Substitutions at the interface of a nanobody designed against a Comamonas CdiI domain protein

A single valine, set in a β-strand of the CdiI C-terminal domain-containing protein from Comamonas, offers a binder both a hydrophobic side chain and a backbone available for hydrogen bonding. The nanobody examined here is modelled against this valine and its surroundings. All structures and outcomes below are computational predictions, untested by experiment.

The target sequence is: MTFNIKISKDTKCENGFHYEIDIGAHREVVPIMTTRWSPEAYKRQWVEALEFLVASRSSRCALITCIQPESVSYGITYWALFREGDFVYFQERFIRYGYRRFLISPMTVDRYMPDRMEGTFEEYSQISEWVLPISDIQKFLLSINDGYFQKHHL

The starting nanobody is: QVQLQESGGGLVQAGGSLRLSCAASGNISRYNRLGWYRQAPGKEREFVASIVLSVITKYADSVKGRFTISRDNAKNTVYLQMNSLKPEDTAVYYCAVSLDNRVGTRGDYDYWGQGTQVTVSS

Modelled complex:
Amino acid sequence: MTFNIKISKDTKCENGFHYEIDIGAHREVVPIMTTRWSPEAYKRQWVEALEFLVASRSSRCALITCIQPESVSYGITYWALFREGDFVYFQERFIRYGYRRFLISPMTVDRYMPDRMEGTFEEYSQISEWVLPISDIQKFLLSINDGYFQKHHL
Amino acid sequence: QVQLQESGGGLVQAGGSLRLSCAASGNISRYNRLGWYRQAPGKEREFVASIVLSVITKYADSVKGRFTISRDNAKNTVYLQMNSLKPEDTAVYYCAVSLDNRVGTRGDYDYWGQGTQVTVSS
Repeated sequence: MTFNIKISKDTKCENGFHYEIDIGAHREVVPIMTTRWSPEAYKRQWVEALEFLVASRSSRCALITCIQPESVSYGITYWALFREGDFVYFQERFIRYGYRRFLISPMTVDRYMPDRMEGTFEEYSQISEWVLPISDIQKFLLSINDGYFQKHHL
Repeated sequence: QVQLQESGGGLVQAGGSLRLSCAASGNISRYNRLGWYRQAPGKEREFVASIVLSVITKYADSVKGRFTISRDNAKNTVYLQMNSLKPEDTAVYYCAVSLDNRVGTRGDYDYWGQGTQVTVSS
């Protein structure tokens, strides 16, 4: 049971990219748009969001997975992460700019996204949601940092 | 492959208690999601309870506060403790297991038991 998220180049599409996400046994591989953000910008956002999540036992964050130029986009695609103590709940979501276009950005999605249970009480059984222990997030973050230390100890 | 066999069903008077057991033929600790479902005659199978990552439980509203799901990896068994039973709880009860870590009441389980009858008389 592990958490992982990464971007890789699409071998079948010149200049195309995919992101891959593992939420324990659940795995997705999805094309990711790099017209506005570089792969490195997505990765930086993910790491910063996850670091914020692990800092507090009652926190939430968004992992941005699609951001396009505002001239062609209605909103932002993301994974919503909700921390409840030692556990993190994952939901794939989309937030529309709407009349809030000036307020909603990659830096504010976590602030404006609906709460974990919001809008789902009647159809609770139809929510797609996964759970992992926070330790899997911590292990992922350590694996990124430990690569540097491993090189210096060989 | 795992095979599941429920036991502990039977006839009980309203207000009584039963404990269902679900014995697994293989190592149950591999399965992140365990569940109980029930089906009354002429009705669709419905969610009763689930446990994910051994600690995260969810219950149907109709059984909340009366039923408790648990697992015992050492005994390779899933349990459903049913208290304050009502005639409406009369059904065939099925246990199920899945490798995935999904939360909620819907989704495919990898393996299902054969079921055990619970009958609650008024």

Numbering is sequential along each chain and follows no antibody scheme. The valine is target Val131, and the binder's CDR2 residues Val52, Leu53, Val55 and Ile56 cover the patch it forms with target Phe87. In CDR3, Asn101, Arg102 and Val103 run alongside target residues 128 to 131. Each mutant is compared with its parent, the best design up to that point.

The first mutant changes binder Leu53 to His, Leu99 to Gln and Thr105 to Met. Leu53 rests against target Phe87, Val131 and Leu132, while in CDR3 Leu99 grazes target Ala25 and Thr105 has no lasting contact. Predicted binding falls sharply. The mutant cannot be placed reliably on the target. A polar histidine may suit the hydrophobic patch poorly, but its effect is not isolated.

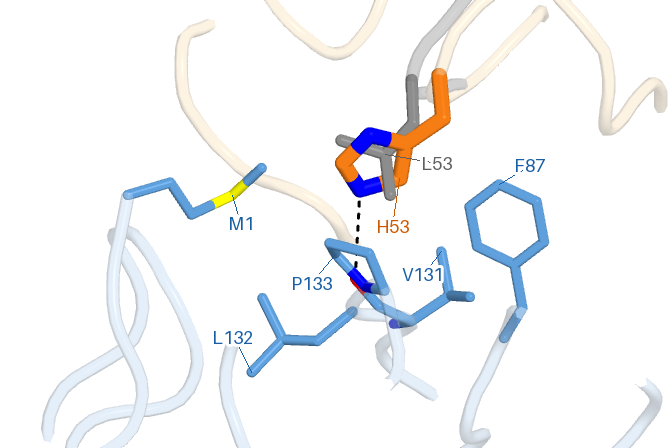
Binder Leu53 to His near target Phe87, Val131 and Leu132, with the old side chain gray, the new one orange and target residues blue. Throughout, dashed lines are the polar contacts of just the one model drawn; a bond that most other predictions lack is treated as absent in the text.

The binder is next altered by Leu99 to Phe alone, at the marginal contact with target Ala25. Its modelled grip stays about the same, and the parent is retained. Phenylalanine also only brushes Ala25, so the larger side chain apparently finds little more to hold.

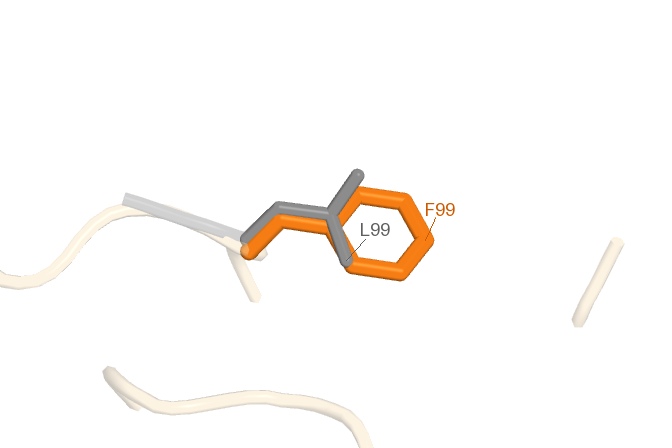
Binder Leu99 to Phe, with no target residue near enough to be drawn.

Another mutant combines Leu53 to Asp, Ile56 to Phe and Asn101 to Arg. Both CDR2 residues lie on target Phe87 and Val131. Asn101 touches target Met1, hydrogen-bonds to the backbone of Ile23, Ala25 and Val131, and pairs its own backbone with that of Val131. Computed affinity is far lower. No dependable binding mode emerges, and either a charge on the hydrophobic patch or the loss of the asparagine's bonds could be responsible.

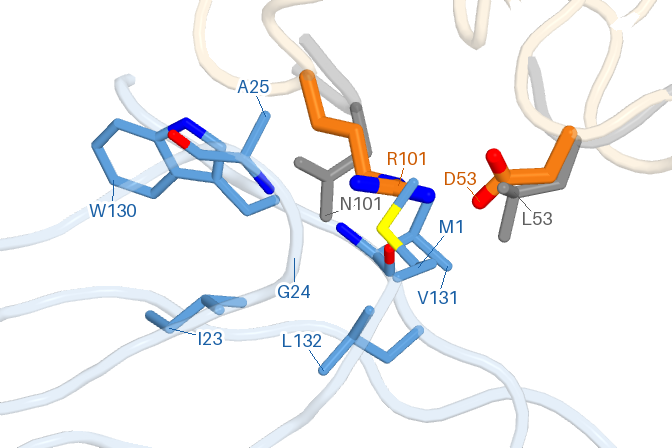
Binder Asn101 to Arg and Leu53 to Asp, laid onto the parent's pose, near target Ile23, Ala25, Val131 and Leu132.

Asn101 to Tyr changes only the binder residue that bridges those target backbone segments. In terms of predicted binding, it is a large step backward. The complex becomes uncertain, which suggests that a bulky ring cannot reproduce the hydrogen bonds of a compact amide.

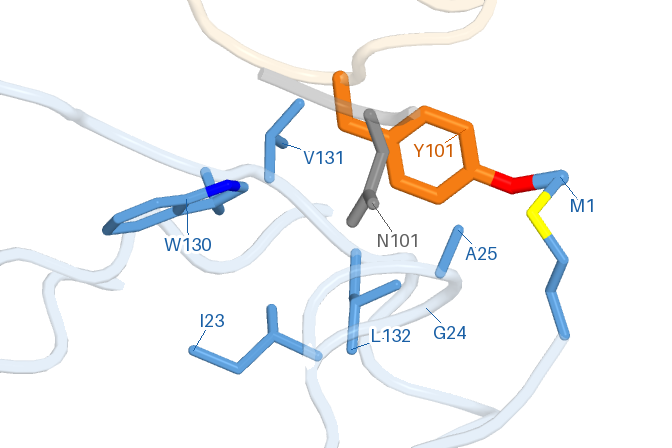
Binder Asn101 to Tyr among target Met1, Ile23, Ala25 and Val131.

Arg30 to Ser in CDR1 is then combined with Leu99 to Phe and Thr105 to Pro. Of the old residues, only Leu99 has even a faint regular contact, with target Ala25. The combination is a predicted gain for binding and becomes the parent. Pro105 meets target Ser125, while Ser30 makes no steady contact and Phe99 remains marginal. Elsewhere, binder Asp61 reaches target Phe121, and binder Lys58 comes near the similarly charged target Arg116. Since Phe99 alone is neutral, the proline's contact and stiffening of the loop are plausible causes, although Ser30 may contribute.

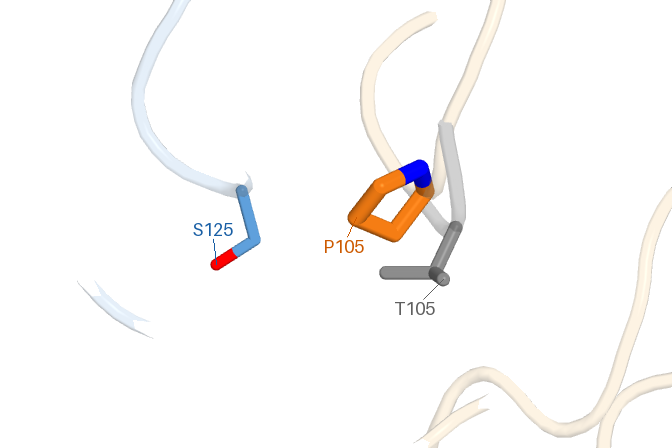
Binder Thr105 to Pro beside target Ser125.

The next mutant carries Ile56 to Tyr, Lys58 to Arg and Asn101 to Gly. In the parent's CDR2, Ile56 touches target Phe87, Tyr89 and Val131 and Lys58 leans on target Tyr124, while Asn101 retains its bonds to the target backbone. The mutant is expected to bind far less strongly than the parent. It has no well-defined placement. Removing the amide may be enough to explain this, but the CDR2 substitutions cannot be judged separately.

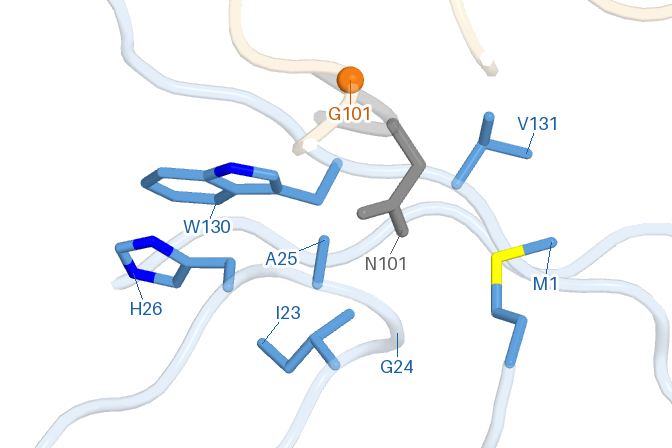
Binder Asn101 to Gly, laid onto the parent's pose, near target Ile23, Ala25 and Val131.

Leu53 to Phe enlarges the binder side chain lying on target Phe87, Val131 and Leu132. Predicted binding rises, and the substitution is carried forward. The ring keeps Phe87 and Val131 and touches Pro133 in place of Leu132, probably covering the hydrophobic patch more fully. Neighbouring adjustments may also help: binder Lys58 leaves target Arg116 and meets Phe121, and binder Arg106 settles against target Ile127.

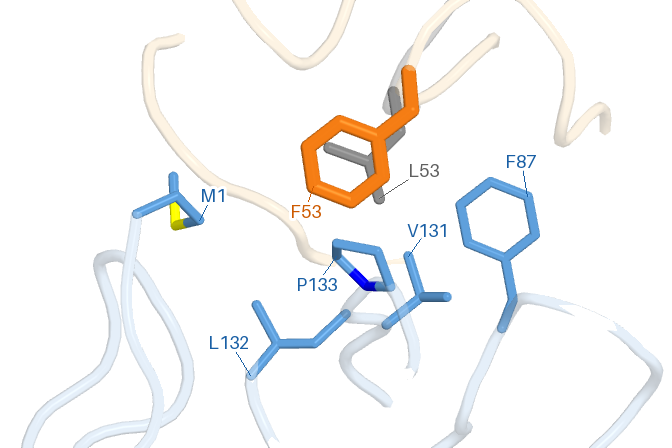
Binder Leu53 to Phe against target Phe87, Val131, Leu132 and Pro133.

The binder is then altered by Ile56 to Gly, removing the side chain that contacts target Phe87, Tyr89 and Val131. Its modelled grip loosens greatly. Gly56 makes a backbone hydrogen bond to Tyr89, but the nanobody shifts, parting its Lys58 from target Phe121 and Tyr124 and its Pro105 from target Ser125. The isoleucine thus appears to set the binder's orientation as well as to bury hydrophobic surface.

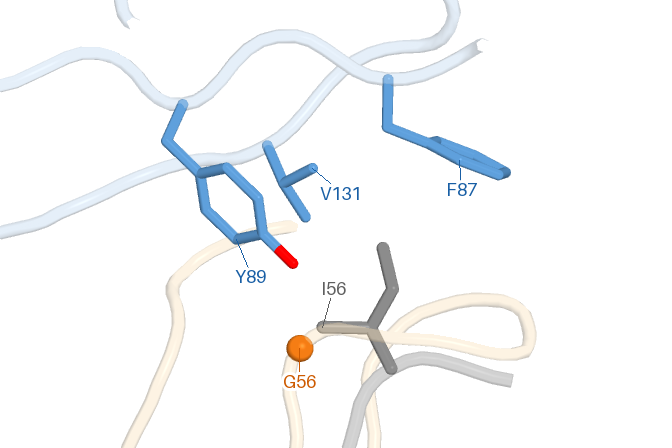
Binder Ile56 to Gly near target Phe87, Tyr89 and Val131.

Asn32 to Ile, Val52 to Ile and Phe53 to Ser are made together. Asn32, in CDR1, touches target Met1, Val52 touches target Val131, and Phe53 spans target Phe87, Val131 and Pro133. Computed affinity drops steeply. No convincing complex forms, perhaps because a small polar serine leaves the patch uncovered, though either isoleucine might also crowd the interface.

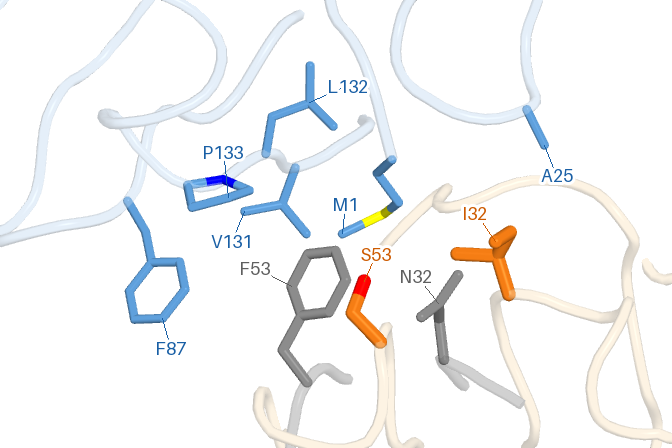
Binder Phe53 to Ser and Asn32 to Ile near target Met1, Phe87, Val131 and Pro133.

Arg102 to Lys conserves the charge of a binder residue that hydrogen-bonds to target Ser128 and lies against Trp130. For predicted binding, this is a major setback relative to the parent. Lysine keeps both interactions and also packs against Ser128, so the contacts do not explain the result. One possibility is that arginine's flat guanidinium group suits the tryptophan ring better.

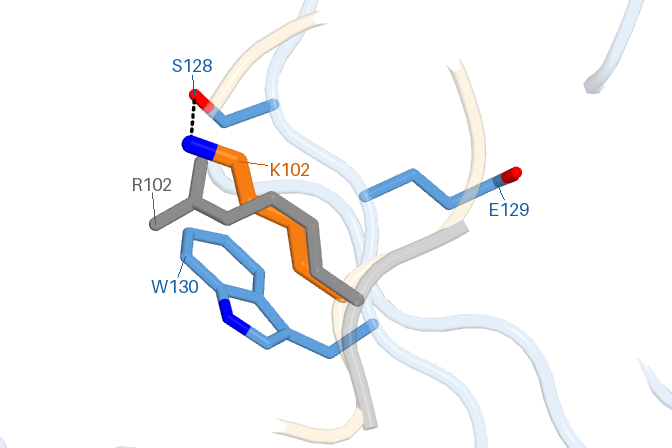
Binder Arg102 to Lys beside target Ser128, Glu129 and Trp130.

Lys58 to Phe replaces the binder side chain resting on target Phe121 and Tyr124. The substitution is a gain for modelled binding, and this mutant becomes the parent. Phenylalanine touches the same helical residues, so the benefit probably comes from giving their aromatic rings an uncharged, nonpolar partner.

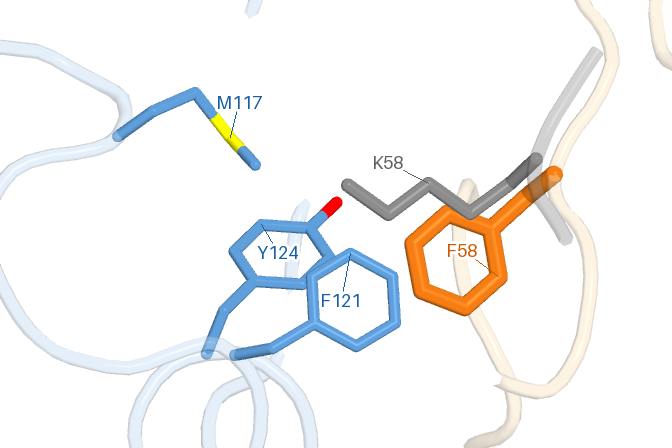
Binder Lys58 to Phe near target Met117, Phe121 and Tyr124.

Phe58 to Met is next joined by Asp100 to Ser and Asn101 to Arg. Phe58 sits on the target's aromatic pair, Asp100 skims target Ala25 and Trp130, and Asn101 bridges the target backbone. The mutant is predicted to bind much more weakly than the parent. Its position on the target is unresolved, as with the earlier replacements of Asn101, making that substitution the likeliest cause.

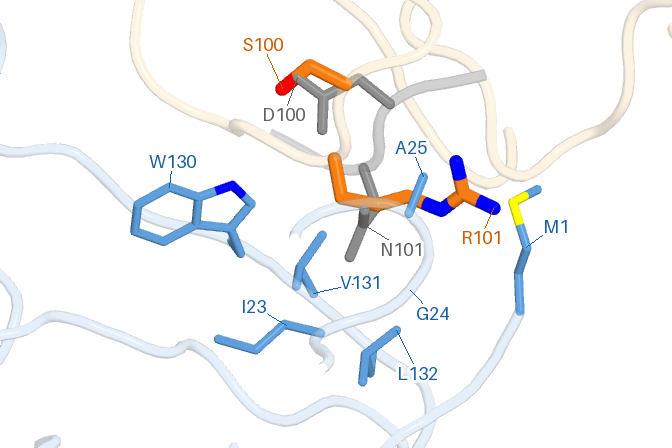
Binder Asn101 to Arg and Asp100 to Ser near target Ile23, Ala25, Trp130 and Val131.

Another mutant changes Phe58 to Leu, Tyr59 to Ala and Arg106 to Lys. Phe58 contacts target Phe121 and Tyr124, its neighbour Tyr59 just reaches Phe121, and Arg106 in CDR3 lies along target Gln126 and Ile127. Predicted binding goes up, and all three substitutions are kept. Leu58 and Ala59 preserve the old contacts, while Lys106 adds a hydrogen bond to the backbone of Gln126. That bond may account for the gain, but no mutant isolates it.

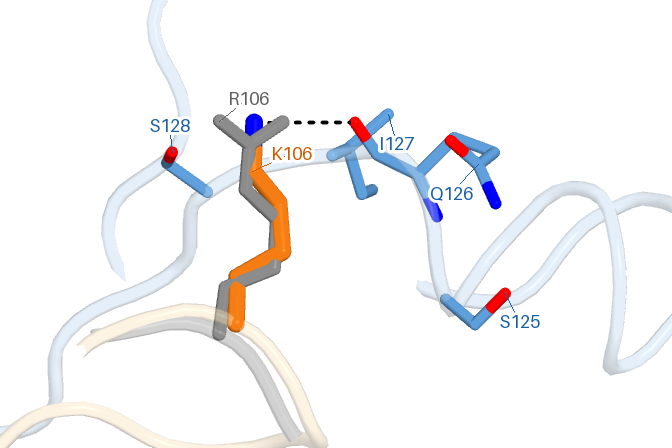
Binder Arg106 to Lys beside target Ser125, Gln126, Ile127 and Ser128.

This parent is altered by Phe53 to Leu, Leu58 to Phe and Ser98 to Gly. Phe53 covers the target's Val131 patch, Leu58 touches target Phe121 and Tyr124, and Ser98 in CDR3 has no persistent contact. The computed grip is much weakened. Leu53 resumes its earlier contacts, but Phe58 no longer holds the target. Binder Phe47, Val52 and Ile56 lose target Phe121, Val131 and Phe87 respectively, although binder Val103 gains packing against target Glu129 and Trp130. Losing the ring at position 53 probably contributes, and glycine may make CDR3 more flexible. Phe58 is accommodated in an earlier parent, so its detachment seems to depend on context.

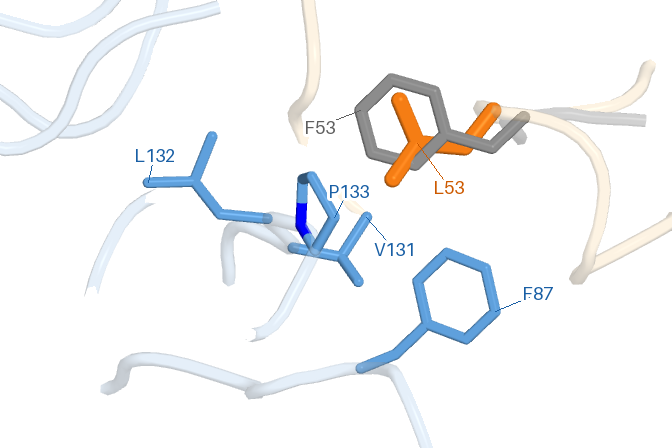
Binder Phe53 to Leu against target Phe87, Val131, Leu132 and Pro133.

Ile56 to Leu is combined with Arg102 to Gln and Val103 to Gly. Ile56 touches target Phe87, Tyr89 and Val131, and Arg102 engages target Ser128 and Trp130. Val103 rests on target Tyr89 and Val131 and pairs its backbone with that of Glu129. Expected affinity is far below the parent's. The mutant finds no reliable orientation, plausibly because both loops are disturbed at once, though the individual effects are unknown.

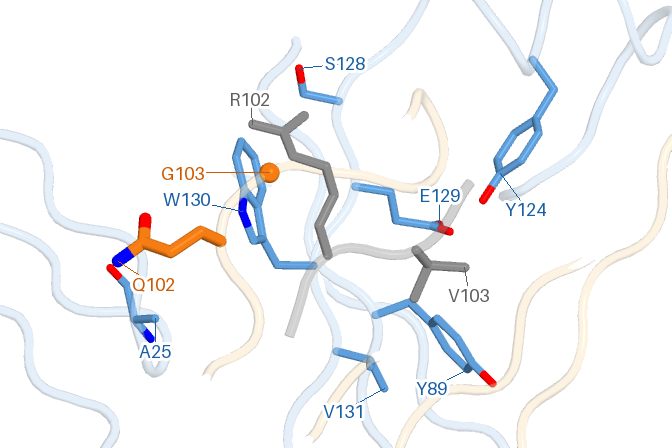
Binder Val103 to Gly and Arg102 to Gln, laid onto the parent's pose, near target Tyr89, Ser128, Trp130 and Val131.

The best design overall carries Ser30, Phe53, Leu58, Ala59, Phe99, Pro105 and Lys106. Its interface is modelled with confidence, and it is predicted to bind far better than the starting nanobody.

Its sequence is: QVQLQESGGGLVQAGGSLRLSCAASGNISSYNRLGWYRQAPGKEREFVASIVFSVITLAADSVKGRFTISRDNAKNTVYLQMNSLKPEDTAVYYCAVSFDNRVGPKGDYDYWGQGTQVTVSS

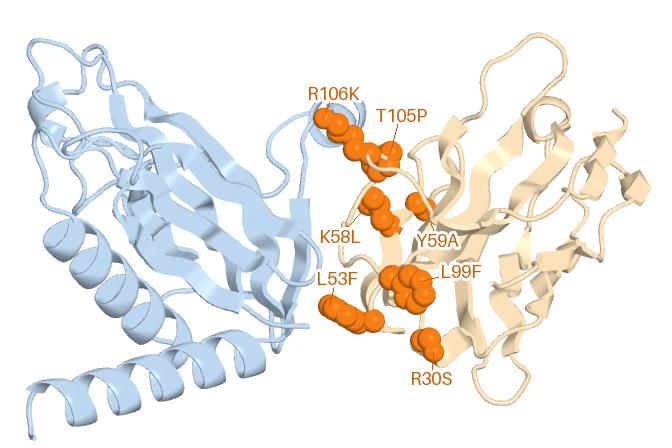
The whole final complex, with the target pale blue, the binder pale orange and the side chains that differ from the start as orange spheres.

Against this target, the predictions favor hydrophobic cover over Phe87, Tyr89 and Val131. The binder supplies it with Val52, Val55, Ile56, Val103 and position 53, where phenylalanine outperforms leucine. They also favor a CDR3 that hydrogen-bonds to the target backbone through Asn101 and Val103, with arginine between them facing target Ser128 and Trp130. Target Phe121 and Tyr124 are best met by a nonpolar residue at binder position 58, with framework residues Phe47, Ala60 and Asp61 also touching Phe121. Binder Pro105 and Lys106 engage target residues 125 to 127, although each is supported only in combination with other substitutions.

The predictions argue most directly against replacing binder Asn101, removing the side chain of Ile56, or exchanging Arg102 even for lysine. Polar or charged residues at binder position 53 also appear unfavorable, though that evidence comes only from mutants with several substitutions.